Client: The target is aconitate hydratase from Lysinibacillus, possibly just one domain of it: MLKAEQRSLLHKFVIHDLAIQSLQRDFAVIENLKMVKVYAPIIDGLLKAITNDYYNTKRLLAKDKIKFVKWEKVGEHFSDLTVTTPGEDEVLRYANQALKTQVEELLLSHINK

The starting design is a 66-residue minibinder: KVDISNMSDEEKQELMQKASDRGLEIERMEKEGKELSPETKQELEDILDLFNRLEKQPQMLKVPRQ

This is the structural model for those sequences.
């Protein structure tokens, strides 16, 4: 059973992991655009800004033997995350729109600094 | 809007479980081709907003295994 601190850590990891995936997908799109010299440094800067926290959360989760297993779509608006823990597997439900909003807030926080 | 500021973790879990059950029911109605009333569409939006507010906290919905 995840403790409150471990759930918070897992959530931080999830948001950073999703942000990195989104930036990587967007980079693949923008690298073929005329203004790539403007867009690419922005994506690279955002990646650099969040990568340390991503690896720190991943390391701390690994110390607690908390491992990602899978995402499952549960409908149009919900996804379930399955993780393993030393005790038992846990399934956590997320609203997809809330995940997107939190990724946007994370990235915007690094732009507005 | 539901006020979550004074809710216990247990109350939040119960609320999220009920909200996600209702949200999935509404999605099922859409898949069956039913026309949703404006009130039902607003209910779904309120459910998603509730999850957005609660997911920013360390408490996330645990899903019972089926």
């Amino acid at each position: 059973m995840l403790k409150a601190e471990q759930r918070s850590l897992l959530h931080k990891f999830v948001i950073h992991d999703l942000a990195i995936q989104s930036l990587q997908r967007d980079f693949a799109v923008i690298e073929n655009l005329k203004m790539v010299k403007v867009y690419a440094p922005i994506i690279d800067g955002l990646l650099k800004a969040i990568t340390n926290d991503y690896y720190n959360t991943k390391r701390l989760l690994a110390k607690d033997k908390i491992k990602f297993v899978k995402w499952e779509k549960v409908g149009e608006h919900f996804s379930d995350l399955t993780v393993t823990t030393p005790g038992e597997d846990e399934v956590l439900r997320y609203a997809n729109q809330a995940l997107k909003t939190q990724v946007e807030e994370l990235l915007l926080s690094h732009i507005n600094k | 809007k539901v006020d979550i500021s004074n809710m216990s973790d247990e109350e939040k879990q119960e609320l999220m479980q009920k909200a996600s059950d209702r949200g999935l029911e509404i999605e099922r109605m859409e898949k069956e081709g039913k026309e949703l009333s404006p009130e039902t569409k607003q209910e779904l939006e309120d459910i998603l907003d509730l999850f957005n507010r609660l997911e920013k906290q360390p408490q996330m919905l645990k899903v019972p295994r089926q």

Where does it sit?

Consultant: Its two helices lie against the target's V74 to F78 stretch and the surface around A95, A98 and Q102. Its tail loop pairs backbones with the target strand at V91 and R93, beside the helix carrying R7 and H11. All structures and binding effects here are model predictions, and experiments might disagree. Each variant is compared with the template, the best design so far.

Client: What about L24K, L44R and V63I? L24 in helix 1 rests on target V74 and F78, L44 in helix 2 on target H77, and V63 in the tail on target V91 and R93.

Consultant: That is a predicted loss, with no reliable bound structure. Putting charges in place of packing leucines may be costly, but the mutations cannot be judged separately.

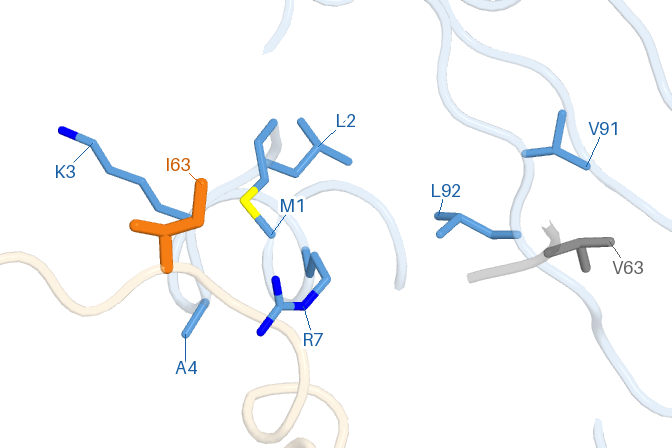
V63I overlaid on the template's pose near target V91 and L92, with the old side chain gray, the new one orange and target residues blue. Throughout, dashed lines are the polar contacts of just the one model drawn; the text goes by what most predictions agree on, which may be fewer bonds.

Client: And E27F, E55D and P58R? E27 in helix 1 hydrogen-bonds to the target backbone at E76 and H77, E55 in helix 2 does so at A95, and P58 in the tail grazes target A4, R7 and S8.

Consultant: They are expected to reduce affinity, and the binder's placement becomes uncertain. Phenylalanine cannot make E27's side-chain hydrogen bonds, and aspartate may be too short to replace E55.

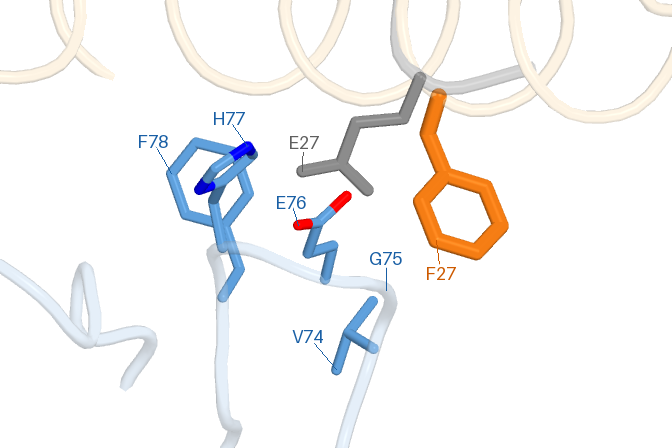
E27F overlaid on the template's pose near target G75, E76 and H77.

Client: F51 in helix 2 packs against target F78 and A95. What does F51Y do?

Consultant: Predicted binding is essentially unchanged, so the template stays. Tyrosine keeps the same partners, suggesting that the ring matters and the hydroxyl adds little.

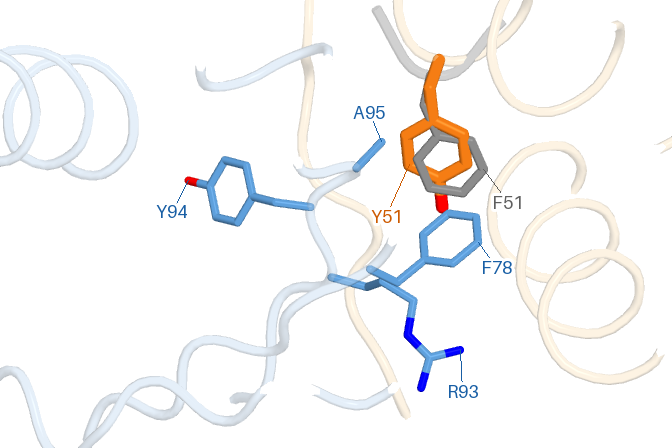
F51Y with target F78, R93, Y94 and A95.

Client: How about P58H alone, where proline only brushes the target helix?

Consultant: It brings a large predicted gain and becomes the template. H58 lies against target R7, S8 and H11, with a backbone hydrogen bond to R7, while binder M60 gives up R7 and H11. The imidazole probably fills a polar patch that proline hardly reaches.

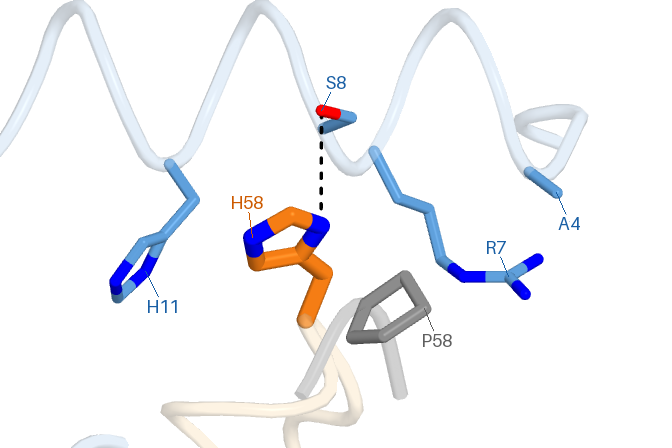
P58H with target A4, R7, S8 and H11.

Client: What of K56R, L61N and R65W? K56 in helix 2 touches target Q102 and pairs with E105. In the tail, L61 packs and shares backbone bonding with target R93, and R65 pairs with target E88.

Consultant: The variant is predicted to impair binding severely. R56 and N61 keep the old contacts, but W65 has no lasting partner, and binder K62 takes up the salt bridge to target E88. Losing the arginine or making position 61 polar could be responsible.

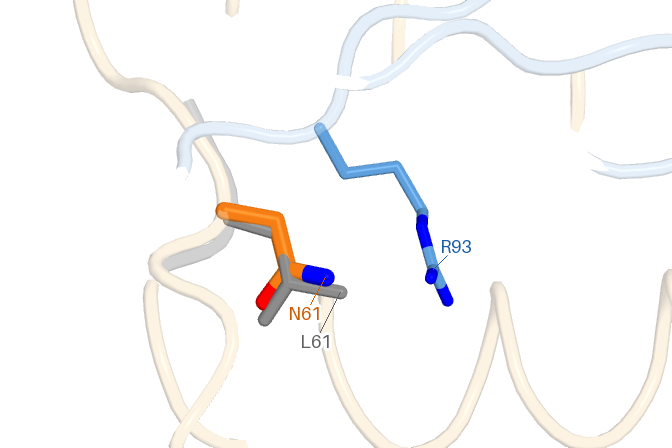
L61N with target R93.

Client: Suppose L61, against target R93, changes alone, as L61P?

Consultant: Affinity is expected to fall. The backbone bond survives, but binder L24 loses target V74 and binder H58 loses its hydrogen bond to target R7. Proline's rigidity may shift how the binder sits.

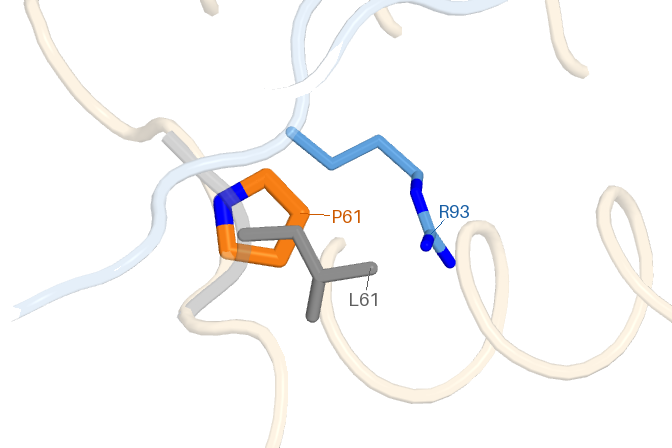
L61P with target R93.

Client: I47 in helix 2 just reaches target F78. What happens with I47A?

Consultant: The prediction is neutral, and I47 stays. Alanine makes no stable contact, and nearby gains and losses seem to balance, so this position looks peripheral.

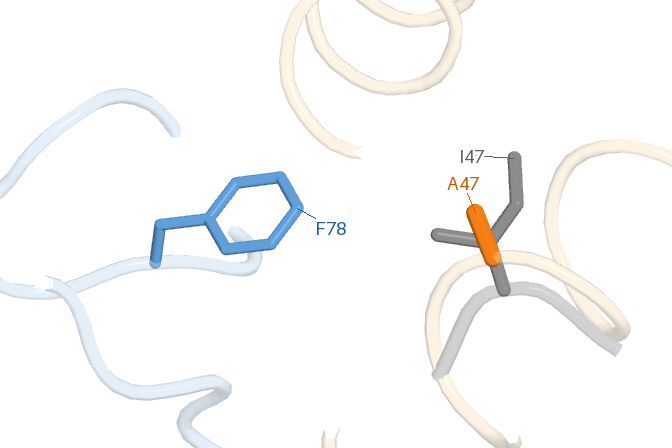
I47A with target F78.

Client: Consider S20W, E55Y and Q59W. S20 in helix 1 hydrogen-bonds to target R93, E55 to target A95 and Q102, and Q59 in the tail skims target R7.

Consultant: The result is a large predicted loss, without a trustworthy pose. So much aromatic bulk may crowd the interface while disrupting those hydrogen bonds.

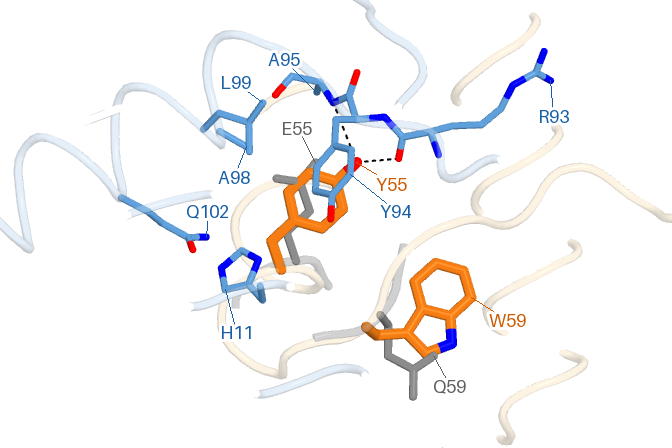
E55Y and Q59W near target H11, Y94, A95 and Q102.

Client: And L24A, E30K and L61T? L24 covers target V74 and F78, E30 in helix 1 sits near the like-charged target E76, and L61 leans on target R93.

Consultant: These are expected to reduce affinity sharply. K30 gains a salt bridge to target E76 and a hydrogen bond to H77, but A24 loses its hydrophobic partners and T61 keeps only the backbone bond. The lost packing plausibly outweighs the better charge match.

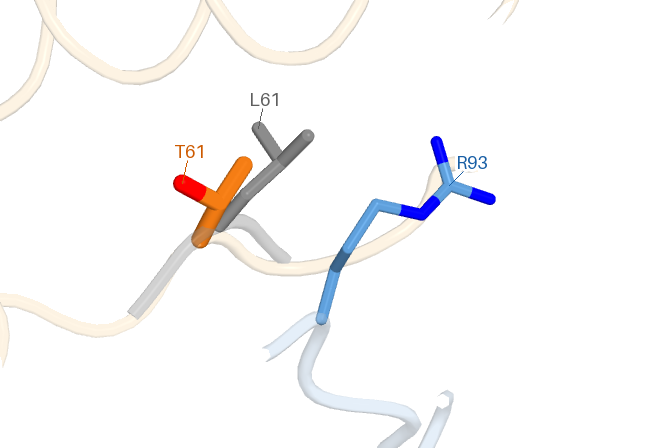
L61T with target R93.

Client: What about L24F, K56P and R65W? They replace the leucine on target V74 and F78 and the residues pairing with target E105 and E88.

Consultant: A heavy loss is predicted, and no convincing complex emerges. Neither replacement can form those salt bridges, and proline may also distort helix 2.

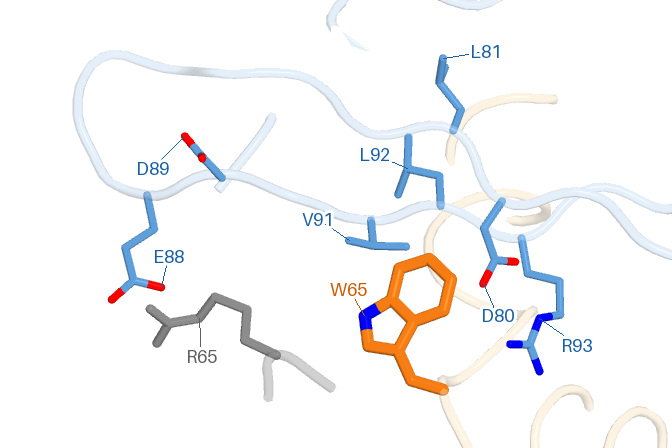
R65W overlaid on the template's pose near target D80, E88 and V91.

Client: How do H58T, M60W and V63L fare in the tail? H58 contacts target R7, S8 and H11, M60 target L92 and Y94, and V63 target V91 and R93.

Consultant: They are predicted to impair binding greatly. T58 loses target H11, W60 adds target R7 and L10, and L63 keeps its partners. The missing histidine contact or the extra bulk may be the cause; touching more residues need not mean fitting better.

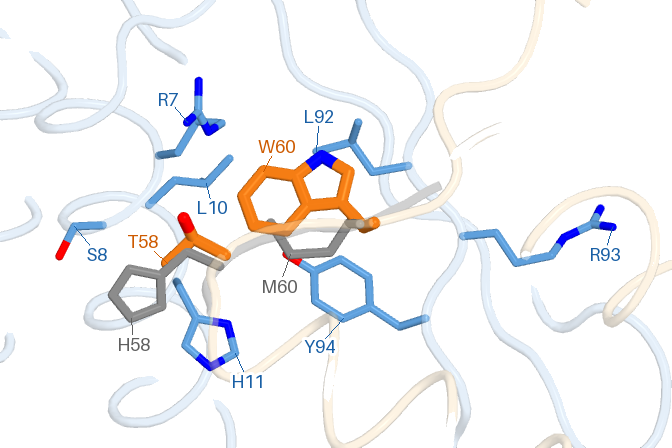
M60W and H58T near target R7, L10, H11 and Y94.

Client: What follows from D9G, E27R and E55G? D9 in helix 1 pairs with target R7, E27 bonds to the target backbone at E76, and E55 to target A95 and Q102.

Consultant: Expected affinity drops steeply, and the pose is unresolved. The glycines remove polar contacts and may loosen both helices, which leaves the arginine's own effect unclear.

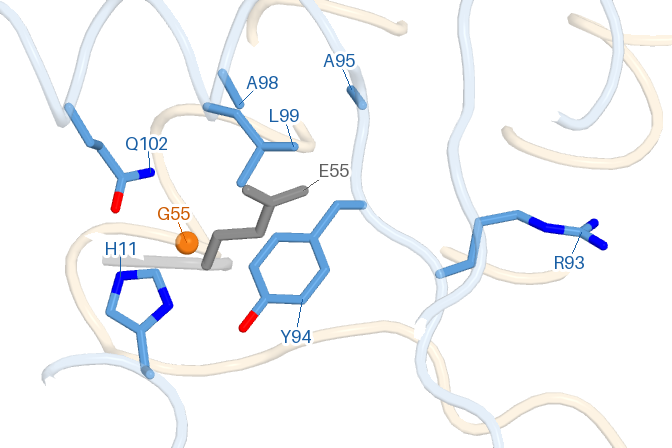
E55G near target Y94, A95 and Q102.

Client: And E55R, L61F and V63L? E55 packs on target Y94 beside its bond to A95, while L61 and V63 line the target strand at R93 and V91.

Consultant: This is a large predicted loss with no dependable placement. Every side chain grows, so crowding is possible, and arginine cannot accept hydrogen bonds as glutamate does.

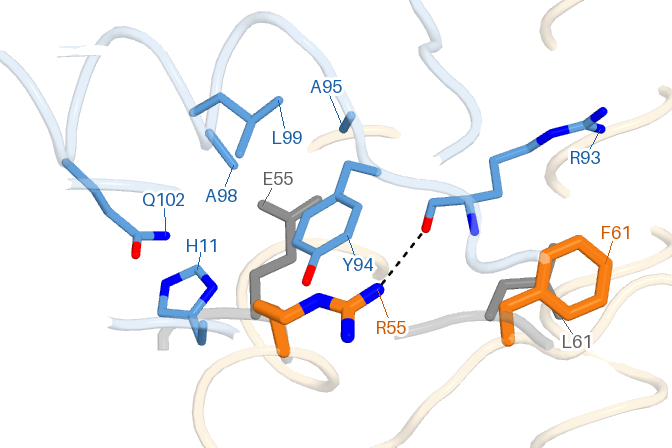
E55R and L61F near target R93, Y94 and A95.

Client: Take L24T, K31Q and K56E. L24 meets target V74 and F78, K31 in helix 1 scarcely touches target G75, and K56 pairs with target E105.

Consultant: The combination is predicted to impair binding. T24 and Q31 hold no steady contact, and E56 faces target E105 with the same charge. Lost packing and repulsion probably both contribute.

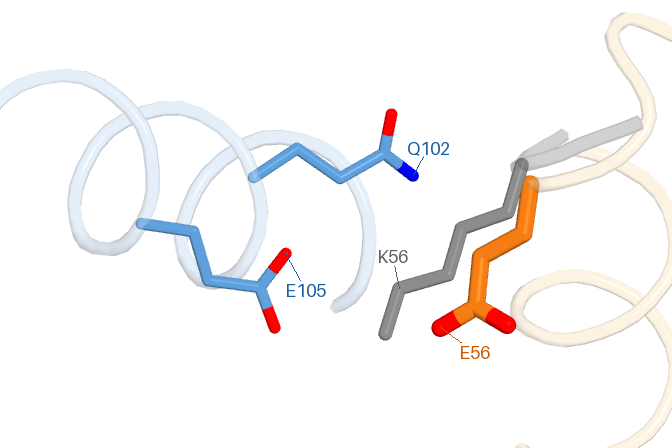
K56E with target Q102 and E105.

Client: L61 lies along the positively charged target R93. What does L61E do?

Consultant: It is expected to reduce affinity greatly. The backbone bond and packing remain, but no salt bridge appears. Contacts alone do not explain this; leucine may better suit the nonpolar stem of the arginine.

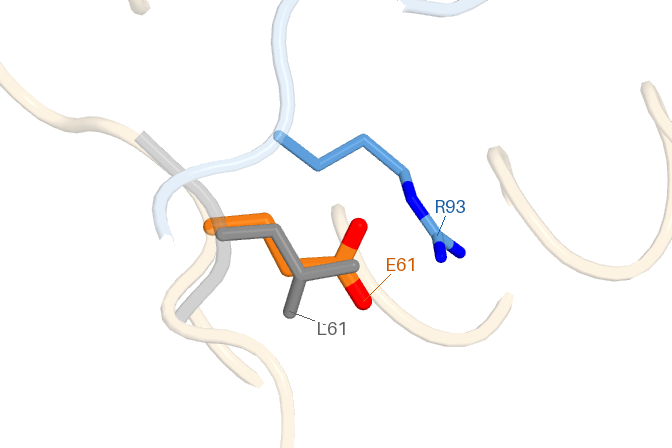
L61E with target R93.

Client: K62 in the tail makes glancing contact with target M1 and E90 to L92. How about K62L?

Consultant: Predicted binding stays about level, so it is not kept. L62 packs against target L92, but binder H58 lets go of target R7, perhaps cancelling the benefit.

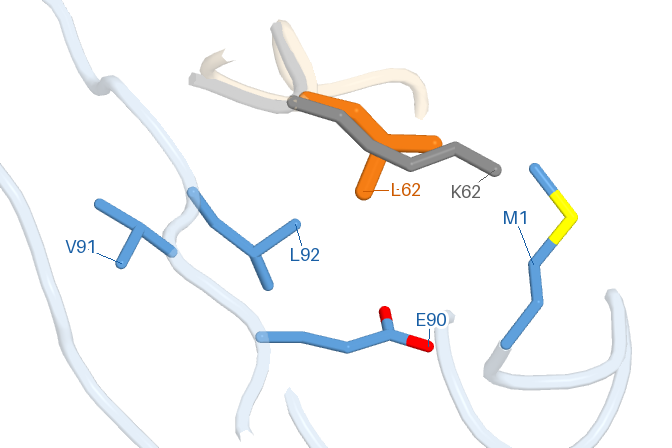
K62L with target M1, E90, V91 and L92.

Client: What about K56R, Q59M and K62V? K56 contacts target Q102 and E105, while Q59 only brushes target R7 and K62 the area around target L92.

Consultant: Together they are predicted to improve binding, and they form the new template. R56 keeps the salt bridge, M59 reaches target M1, and V62 packs on target M1 and L92. A small hydrophobic cluster may explain it, though no mutation can be credited alone.

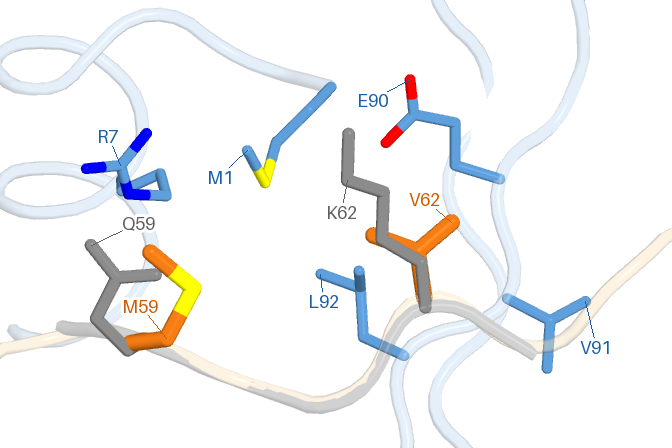
K62V and Q59M near target M1, R7 and L92.

Client: And L44S, E55K and V63A? L44 rests on target H77, E55 on target Y94 and A95, and V63 on target V91 and R93.

Consultant: They give a large predicted loss. The binder shifts, and none of the new residues keeps a stable contact, probably because widely spaced anchors weaken together.

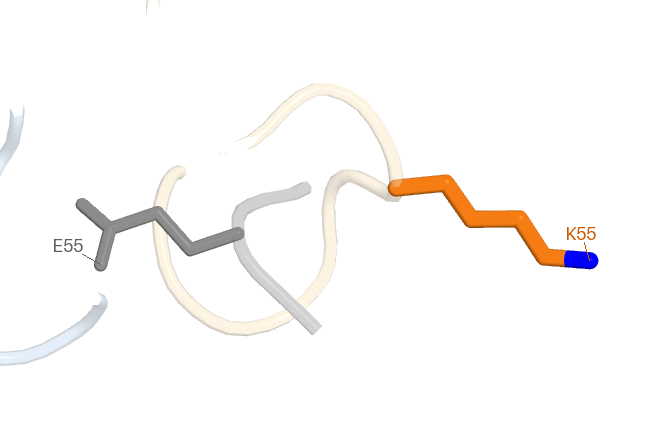
E55K, with the template overlaid on the variant's pose.

Client: What of F51W, N52E and E55Q in helix 2? F51 touches target F78 and A95, N52 target A98, and E55 target Y94 and A95.

Consultant: This set is expected to enhance affinity and becomes the template. W51 extends to target R93 and Y94, E52 adds T101, and Q55 adds A98 while keeping the bond to A95's backbone. Broader packing likely offsets binder E27's lost contact with target H77, but the individual contributions are unknown.

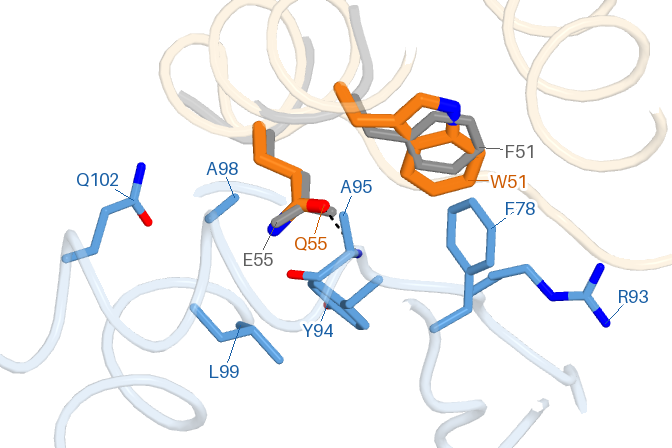
E55Q and F51W near target F78, R93, Y94, A95 and A98.

Client: Which design is best overall?

Consultant: That one, carrying F51W, N52E, E55Q, K56R, P58H, Q59M and K62V. It shows a large predicted gain over the start, with a confidently modelled interface: KVDISNMSDEEKQELMQKASDRGLEIERMEKEGKELSPETKQELEDILDLWERLQRQHMMLVVPRQ

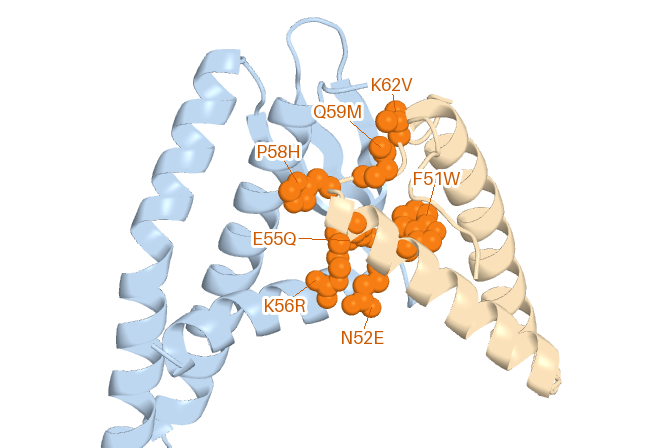
The final complex, with the target pale blue, the binder pale orange and the changed side chains as orange spheres.

Client: So what does this target want from a binder?

Consultant: The predictions favor histidine at 58 against target S8 and H11, and leucine at 61 against target R93, the preferences best supported by single mutations. They also favor an aromatic ring at 51 over target F78 and A95, and glutamine or glutamate at 55 to bond with A95's backbone.

Grouped mutations suggest keeping leucines at 24 and 44 on the target's V74 to F78 stretch, valines at 62 and 63 along its strand, and positive charges at 56 and 65 facing its E105 and E88. The predictions argue against glutamate or proline at 61 and, less directly, against shrinking the hydrophobic anchors, reversing the charge at 56, or putting bulky or basic residues at 55.